# Design review: a nanobody against a TrfB repressor domain

The starting design was a 125-residue nanobody modeled against a TrfB transcriptional repressor domain-containing protein from Xenorhabdus vietnamensis.

Target sequence: MKMAQKRQITQDEWERILPAIKARFSDSTTEIGYSVFVKGERQIDVAAQMGVTKQNVGLASKAIWTF

Starting nanobody: QVQLVESGGGSVQAGGSLRLSCAASGSISNIYIMGWFRQAPGKEREGVAALRVHIGTTYYANSVKGRFTVSLDNAKNTVYLQMNSLKPEDTALYYCAAADRPVKGPLRPSAYDYWGQGTQVTVSA

Numbering is sequential along each chain, with no antibody scheme applied. All structures here were computed, and every binding outcome is a prediction drawn from them.

The nanobody sat against a largely helical surface. In CDR1, Ser29 and Asn30 hydrogen-bonded to target Lys39, and Tyr32 to target Ser35. In CDR2, Arg52 formed a salt bridge with target Glu31, His54 met target Tyr34, and Tyr59 hydrogen-bonded to target Asp27. Neighboring Ile55 nestled among target Leu18, Asp27, Thr30 and Glu31, its backbone bonded to target Lys22. In CDR3, Arg101 and Pro102 rested against target Gln49 and Met50.

## 1. Arg101→His

The modeled complex suggested that Arg101→His tightened binding relative to the start. Histidine stayed against target Gln49, though without arginine's hydrogen bond to that residue's backbone. Binder Tyr32 gained packing with target Tyr34 and Ser35, and binder Pro102 with target Glu31, so the compact ring may have let neighbors settle closer. This variant became the incumbent.

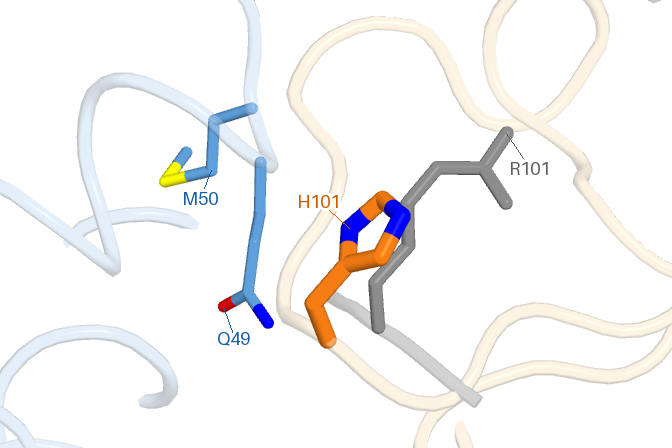
Arg101→His beside target Gln49 and Met50, with the old side chain gray, the new one orange and target residues blue. Each close-up shows one of several predicted models, with close polar atoms joined by dashes; the text counts only contacts that most of the models share.

## 2. His101→Gly

Predicted affinity after His101→Gly stood below the incumbent's. Glycine removed the ring that lay against target Gln49, and the variant could not be placed reliably. Lost packing or a floppier CDR3 could be responsible. His101 stayed.

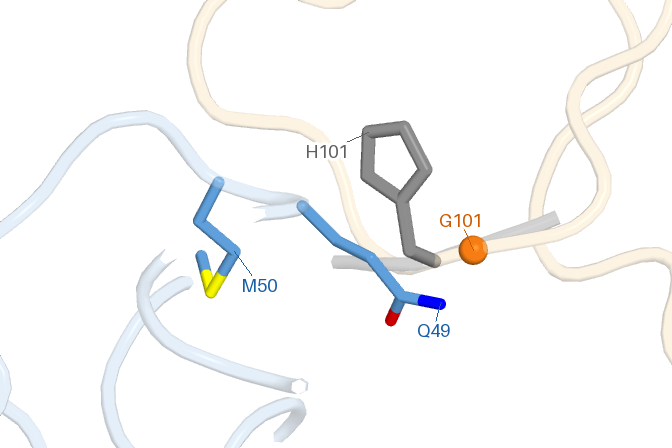
His101→Gly near target Gln49 and Met50.

## 3. Val103→Ile

Under Val103→Ile, predicted binding was essentially unaffected. This CDR3 valine only grazed target Ser28, Glu31 and Met50, and isoleucine grazed just Ser28 and Glu31. An extra carbon apparently offered little at the interface's edge, and valine was retained.

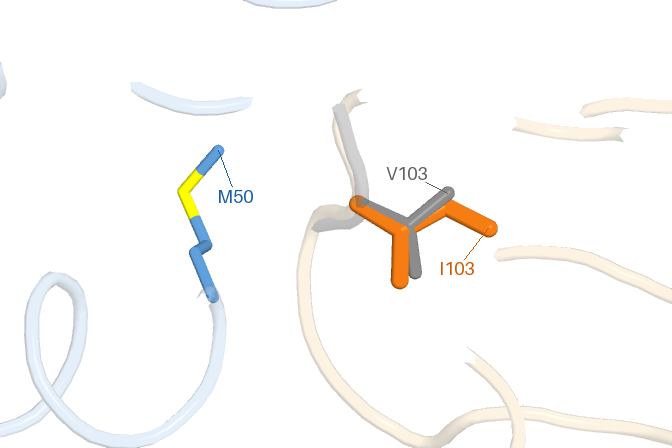
Val103→Ile near target Met50.

## 4. His54→Phe, Thr57→Ser and Pro109→Ala

The variant combining His54→Phe, Thr57→Ser and Pro109→Ala was predicted to bind better and became the incumbent. Phenylalanine kept histidine's packing with target Tyr34 and added target Lys39, whose long aliphatic stem can suit a nonpolar ring. Threonine had touched and hydrogen-bonded to target Asp27; serine bonded to both Asp27 and target Lys22. Neither residue at binder position 109 made lasting target contact. No single substitution could be credited.

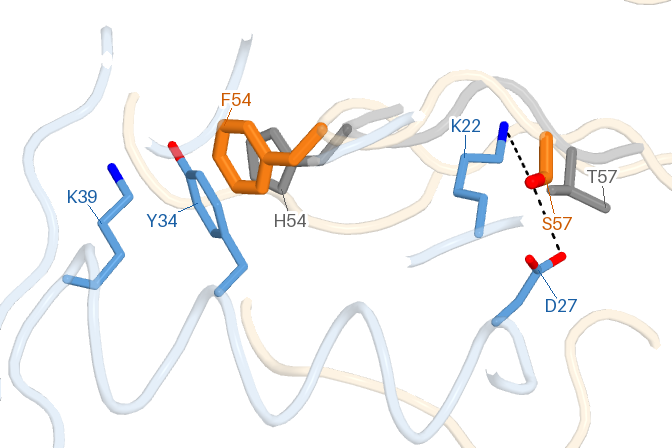
His54→Phe and Thr57→Ser with target Lys22, Asp27, Tyr34 and Lys39.

## 5. Arg52→Tyr, Phe54→Trp and Ser57→His

Together, Arg52→Tyr, Phe54→Trp and Ser57→His were strongly unfavorable for predicted binding, and no dependable pose emerged. The substitutions removed the charge paired with target Glu31, enlarged the ring against target Tyr34, and replaced the small hydroxyl serving target Lys22 and Asp27. Crowding and the lost salt bridge were both plausible causes. All three were discarded.

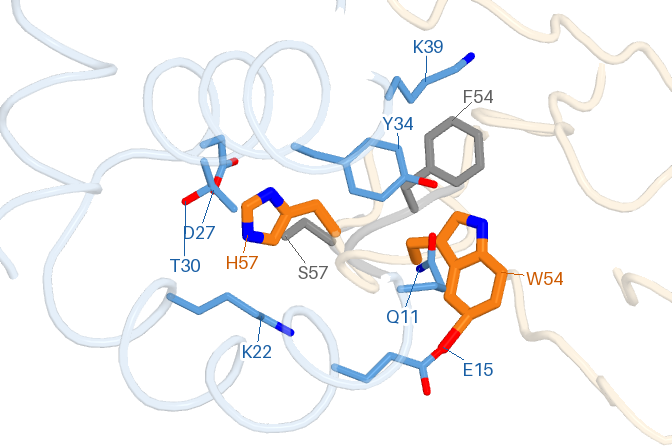
Phe54→Trp and Ser57→His amid target residues including Lys22, Asp27, Tyr34 and Lys39.

## 6. His101→Tyr

The His101→Tyr variant showed reduced binding in the model. Tyrosine still leaned on target Gln49 but lacked the bond to its backbone that histidine made in the incumbent's model. Binder Pro102 also lost target Ser35. Aromaticity alone seemed insufficient, and histidine remained.

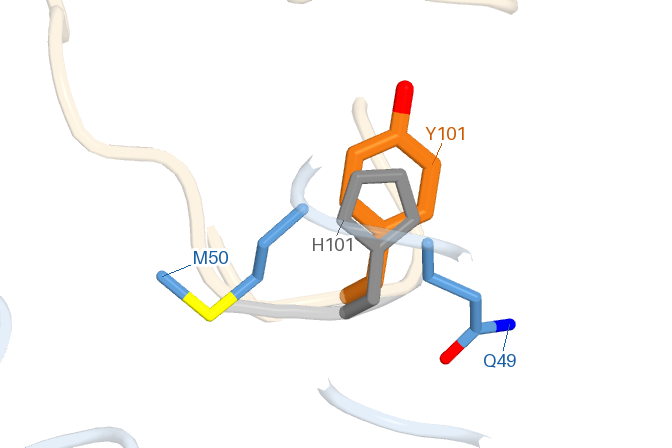
His101→Tyr beside target Gln49 and Met50.

## 7. Ile55→Asn

The modeling suggested that Ile55→Asn greatly loosened binding, leaving no trustworthy pose. Isoleucine had lain against target Leu18, Asp27, Thr30 and Glu31. A similarly sized polar amide probably made a poor partner for the leucine and the carbon-rich parts of the others. The incumbent stood.

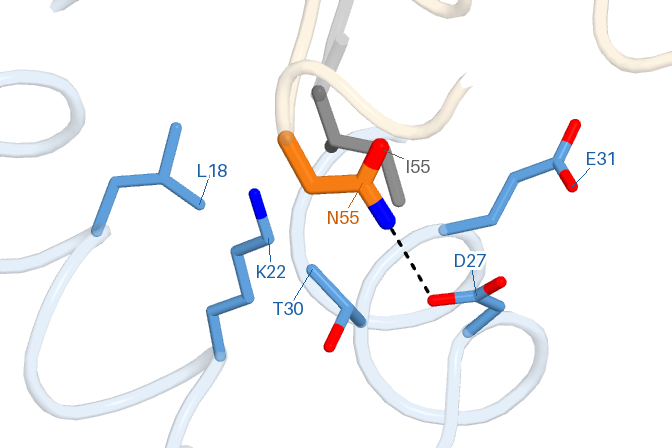
Ile55→Asn among target Leu18, Lys22, Asp27, Thr30 and Glu31.

## 8. His101→Arg

Computed affinity after the reversion His101→Arg fell below the incumbent's. Arginine touched target Gln49, this time without bonding to its backbone. Binder Tyr32 and Pro102 gained target Lys39 and Gln49 respectively, while binder Arg52 lost target Asp27 and Pro102 lost target Ser35. These mixed shifts gave no clear explanation, but the result agreed with step 1, and histidine was kept.

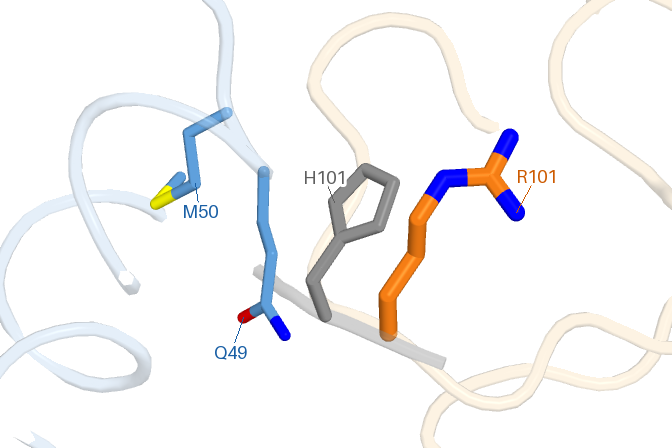
His101→Arg beside target Gln49 and Met50.

## 9. Ile55→Phe

Under Ile55→Phe, predicted binding was far worse, and the complex could not be modeled with confidence. Hydrophobicity was evidently not enough: the rigid ring may have been too bulky for isoleucine's niche between target Leu18 and Thr30. Isoleucine stayed.

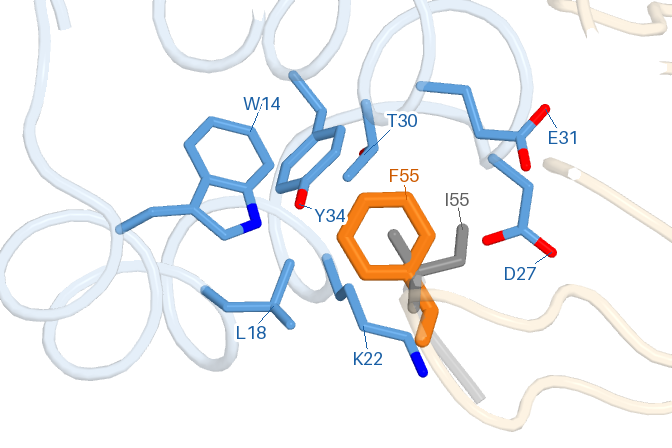
Ile55→Phe laid onto the earlier design's pose, among target residues including Leu18, Thr30 and Tyr34.

## 10. Ile55→Met

The Ile55→Met variant was predicted to bind worse and was dropped. Methionine preserved the backbone bond to target Lys22 and the packing with target Asp27, Thr30 and Glu31, but traded target Leu18 for Lys22. Binder Tyr59 also lost packing with target Asp27. A flexible nonpolar chain seemed to fit, though less well than compact, branched isoleucine.

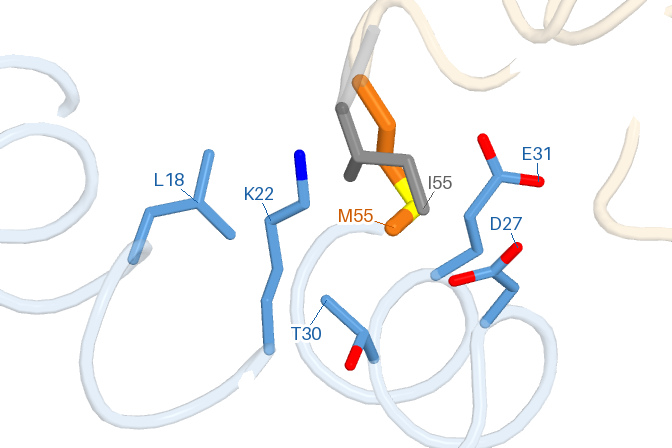
Ile55→Met among target Leu18, Lys22, Asp27, Thr30 and Glu31.

## 11. Gly56→Arg

Gly56→Arg was favorable for predicted binding and gave a new incumbent. Glycine had only brushed target Lys22; arginine made a backbone hydrogen bond to it and a salt bridge with target Glu15. Binder Phe54 gained a backbone bond to target Trp14, and binder Pro102 exchanged target Ser35 for Gln49. The new charge pair and bonds probably outweighed binder Arg52's lost packing with target Asp27 and Glu31.

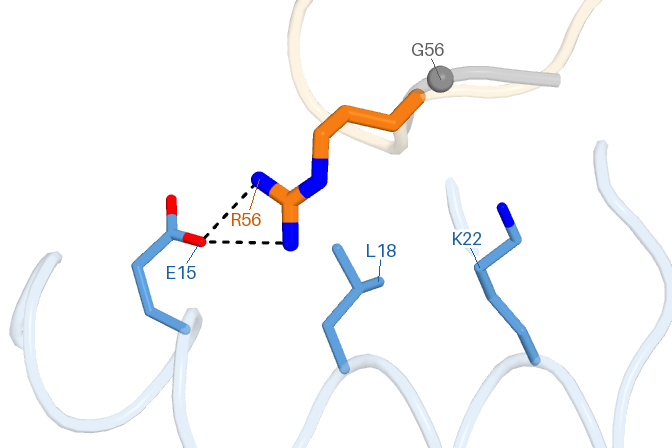
Gly56→Arg with target Glu15, Leu18 and Lys22.

## 12. Tyr32→Arg

The Tyr32→Arg variant showed about the same computed binding. Arginine retained tyrosine's hydrogen bond to target Ser35 and added salt bridges with target Glu31 and Glu41. However, binder Arg52 lost its own bridge to Glu31, and binder Phe54 lost target Lys39. Gains and losses may have canceled, with the arginines competing for Glu31. Tyrosine remained.

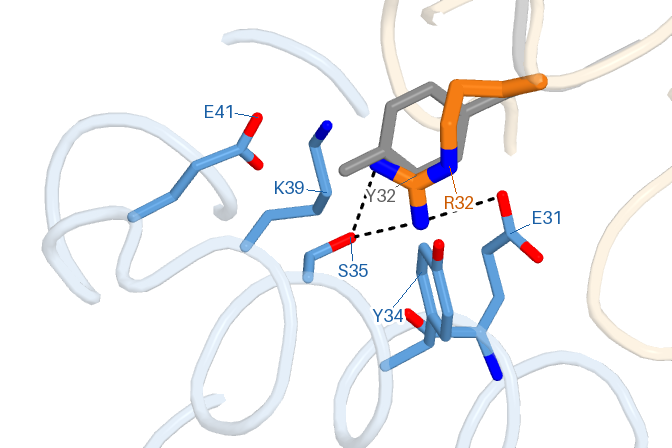
Tyr32→Arg with target Glu31, Tyr34, Ser35, Lys39 and Glu41.

## 13. Ile55→Lys, Arg56→Ala and Pro102→His

The modeling suggested that Ile55→Lys, Arg56→Ala and Pro102→His together loosened binding severely, with no credible pose. They put a charge where isoleucine had met target Leu18, removed the partner of target Glu15, and replaced the proline lying against target Glu31, Gln49 and Met50. Any could have contributed, and none was carried forward.

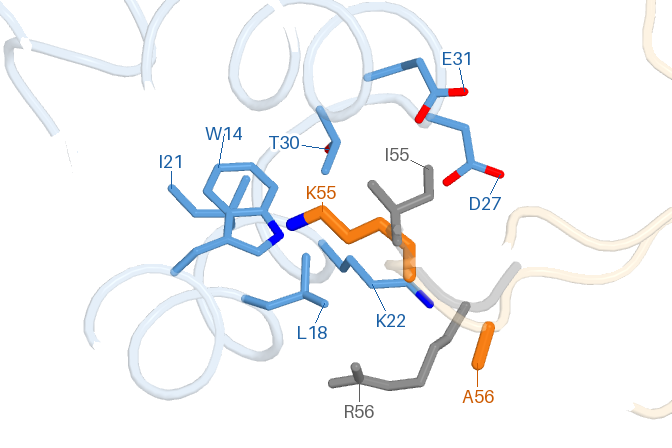
Ile55→Lys and Arg56→Ala laid onto the earlier design's pose, near target residues including Leu18, Lys22 and Asp27.

## 14. Phe54→Leu

Predicted affinity after Phe54→Leu stood below the incumbent's. Leucine kept target Tyr34 but lost target Lys39 and the backbone bond to target Trp14. Binder Arg56 lost its links to target Glu15 and Lys22, although binder Arg52 gained a salt bridge with target Asp27. The broader phenyl ring may have helped position the whole loop, and it was retained.

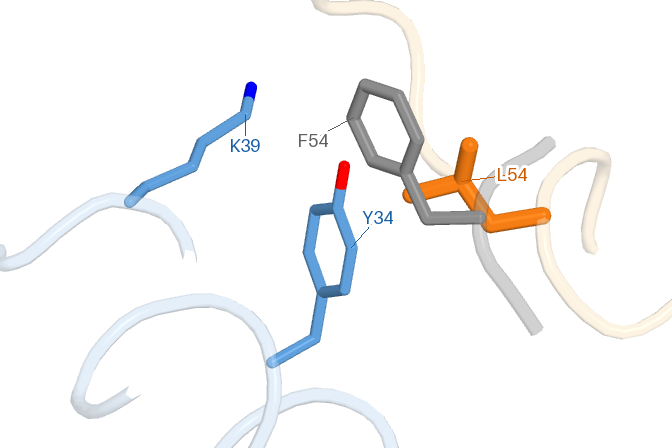
Phe54→Leu beside target Tyr34 and Lys39.

## 15. Lys104→Arg

Under Lys104→Arg, modeled binding was effectively unchanged. Both CDR3 side chains lay against Val52 in a target loop, a contact that presumably depended on their similar aliphatic stems. Binder Pro102 lost target Glu31 without evident cost. Lysine stayed.

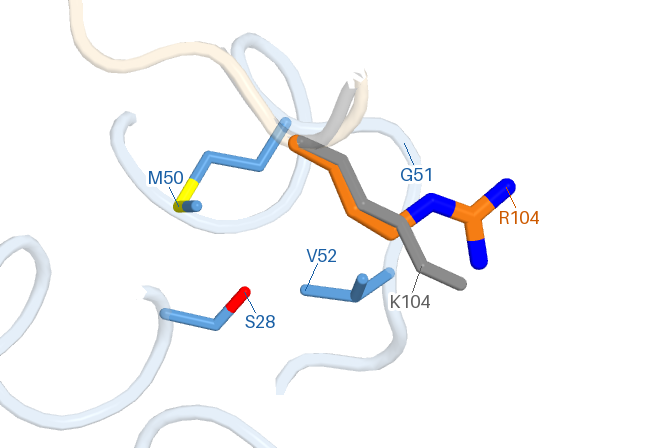
Lys104→Arg near target Ser28, Met50, Gly51 and Val52.

## 16. His101→Leu

The His101→Leu variant was predicted to bind far worse and was set aside. Leucine still touched target Gln49, and binder Ile55 gained target Glu31. However, binder Tyr32, Phe54 and Pro102 lost packing with target Ser35, Lys39 and Glu31 respectively. A branched nonpolar group beside glutamine may have unsettled the wider interface.

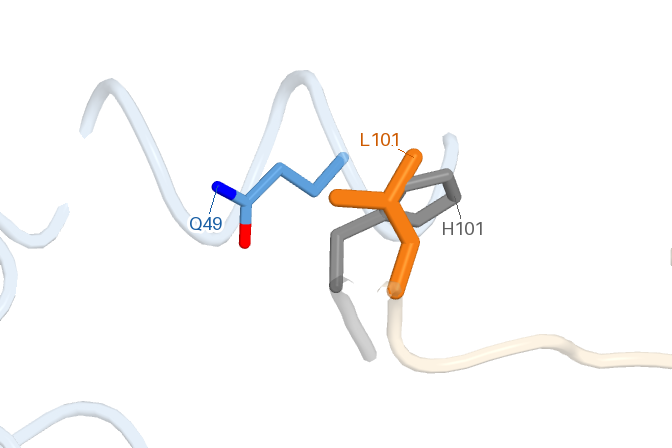
His101→Leu beside target Gln49.

## 17. His101→Asp

His101→Asp was strongly unfavorable for predicted binding. Aspartate held no persistent target contact, and binder Tyr32 moved from packing with target Ser35 to histidine's former partner, target Gln49. Binder Phe54 lost target Lys39, and binder Ile55 traded target Leu18 for Glu31. The short, charged side chain seemed unable to hold CDR3 in place, and histidine remained.

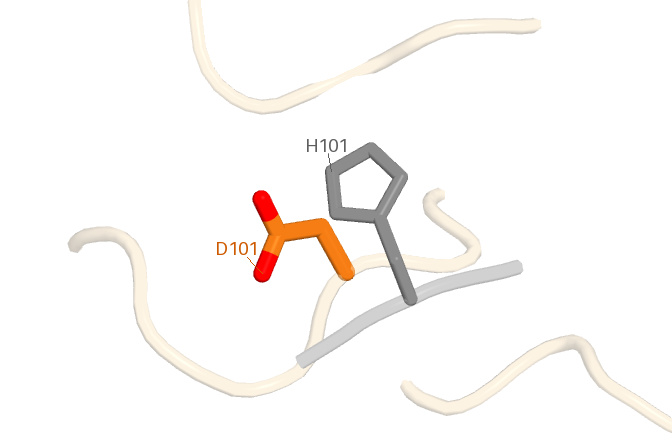
His101→Asp with the old binder laid onto the new pose and no target residue close enough to draw.

## The resulting design and the target's preferences

The best design came from step 11 and carried His54→Phe, Gly56→Arg, Thr57→Ser, Arg101→His and Pro109→Ala. It was predicted to bind far better than the start, with moderate confidence in the interface.

Final nanobody: QVQLVESGGGSVQAGGSLRLSCAASGSISNIYIMGWFRQAPGKEREGVAALRVFIRSTYYANSVKGRFTVSLDNAKNTVYLQMNSLKPEDTALYYCAAADHPVKGPLRASAYDYWGQGTQVTVSA

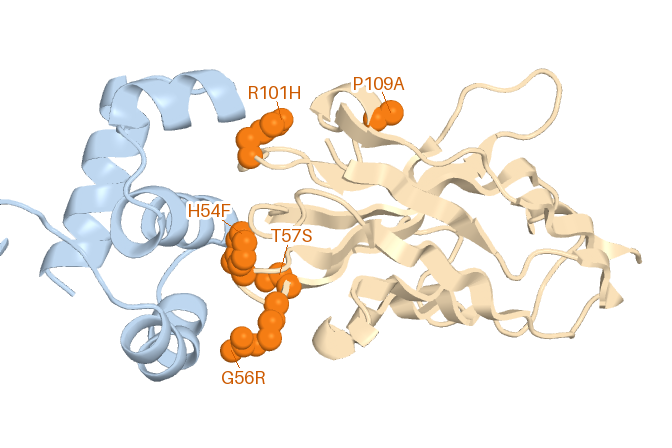
The final complex, with the target pale blue, the binder pale orange and side chains that differ from the start as orange spheres.

The predictions favored an interface centered on CDR2: compact, nonpolar Ile55 against target Leu18 and Thr30, aromatic Phe54 across target Tyr34 and Lys39, and positively charged Arg56 reaching target Glu15. Binder Arg52 paired with target Glu31, and the hydroxyls of binder Ser57 and Tyr59 served target Asp27, though these residues were never tested alone. In CDR3, the models preferred histidine's small polar ring beside target Gln49 to every alternative tried, with binder Pro102 against target Met50.

The predictions argued against polar, aromatic or unbranched replacements for binder Ile55, leucine at binder position 54, and especially leucine or aspartate at binder position 101. Conservative changes at binder positions 103 and 104 brought no predicted gain, nor did a second arginine beside target Glu31.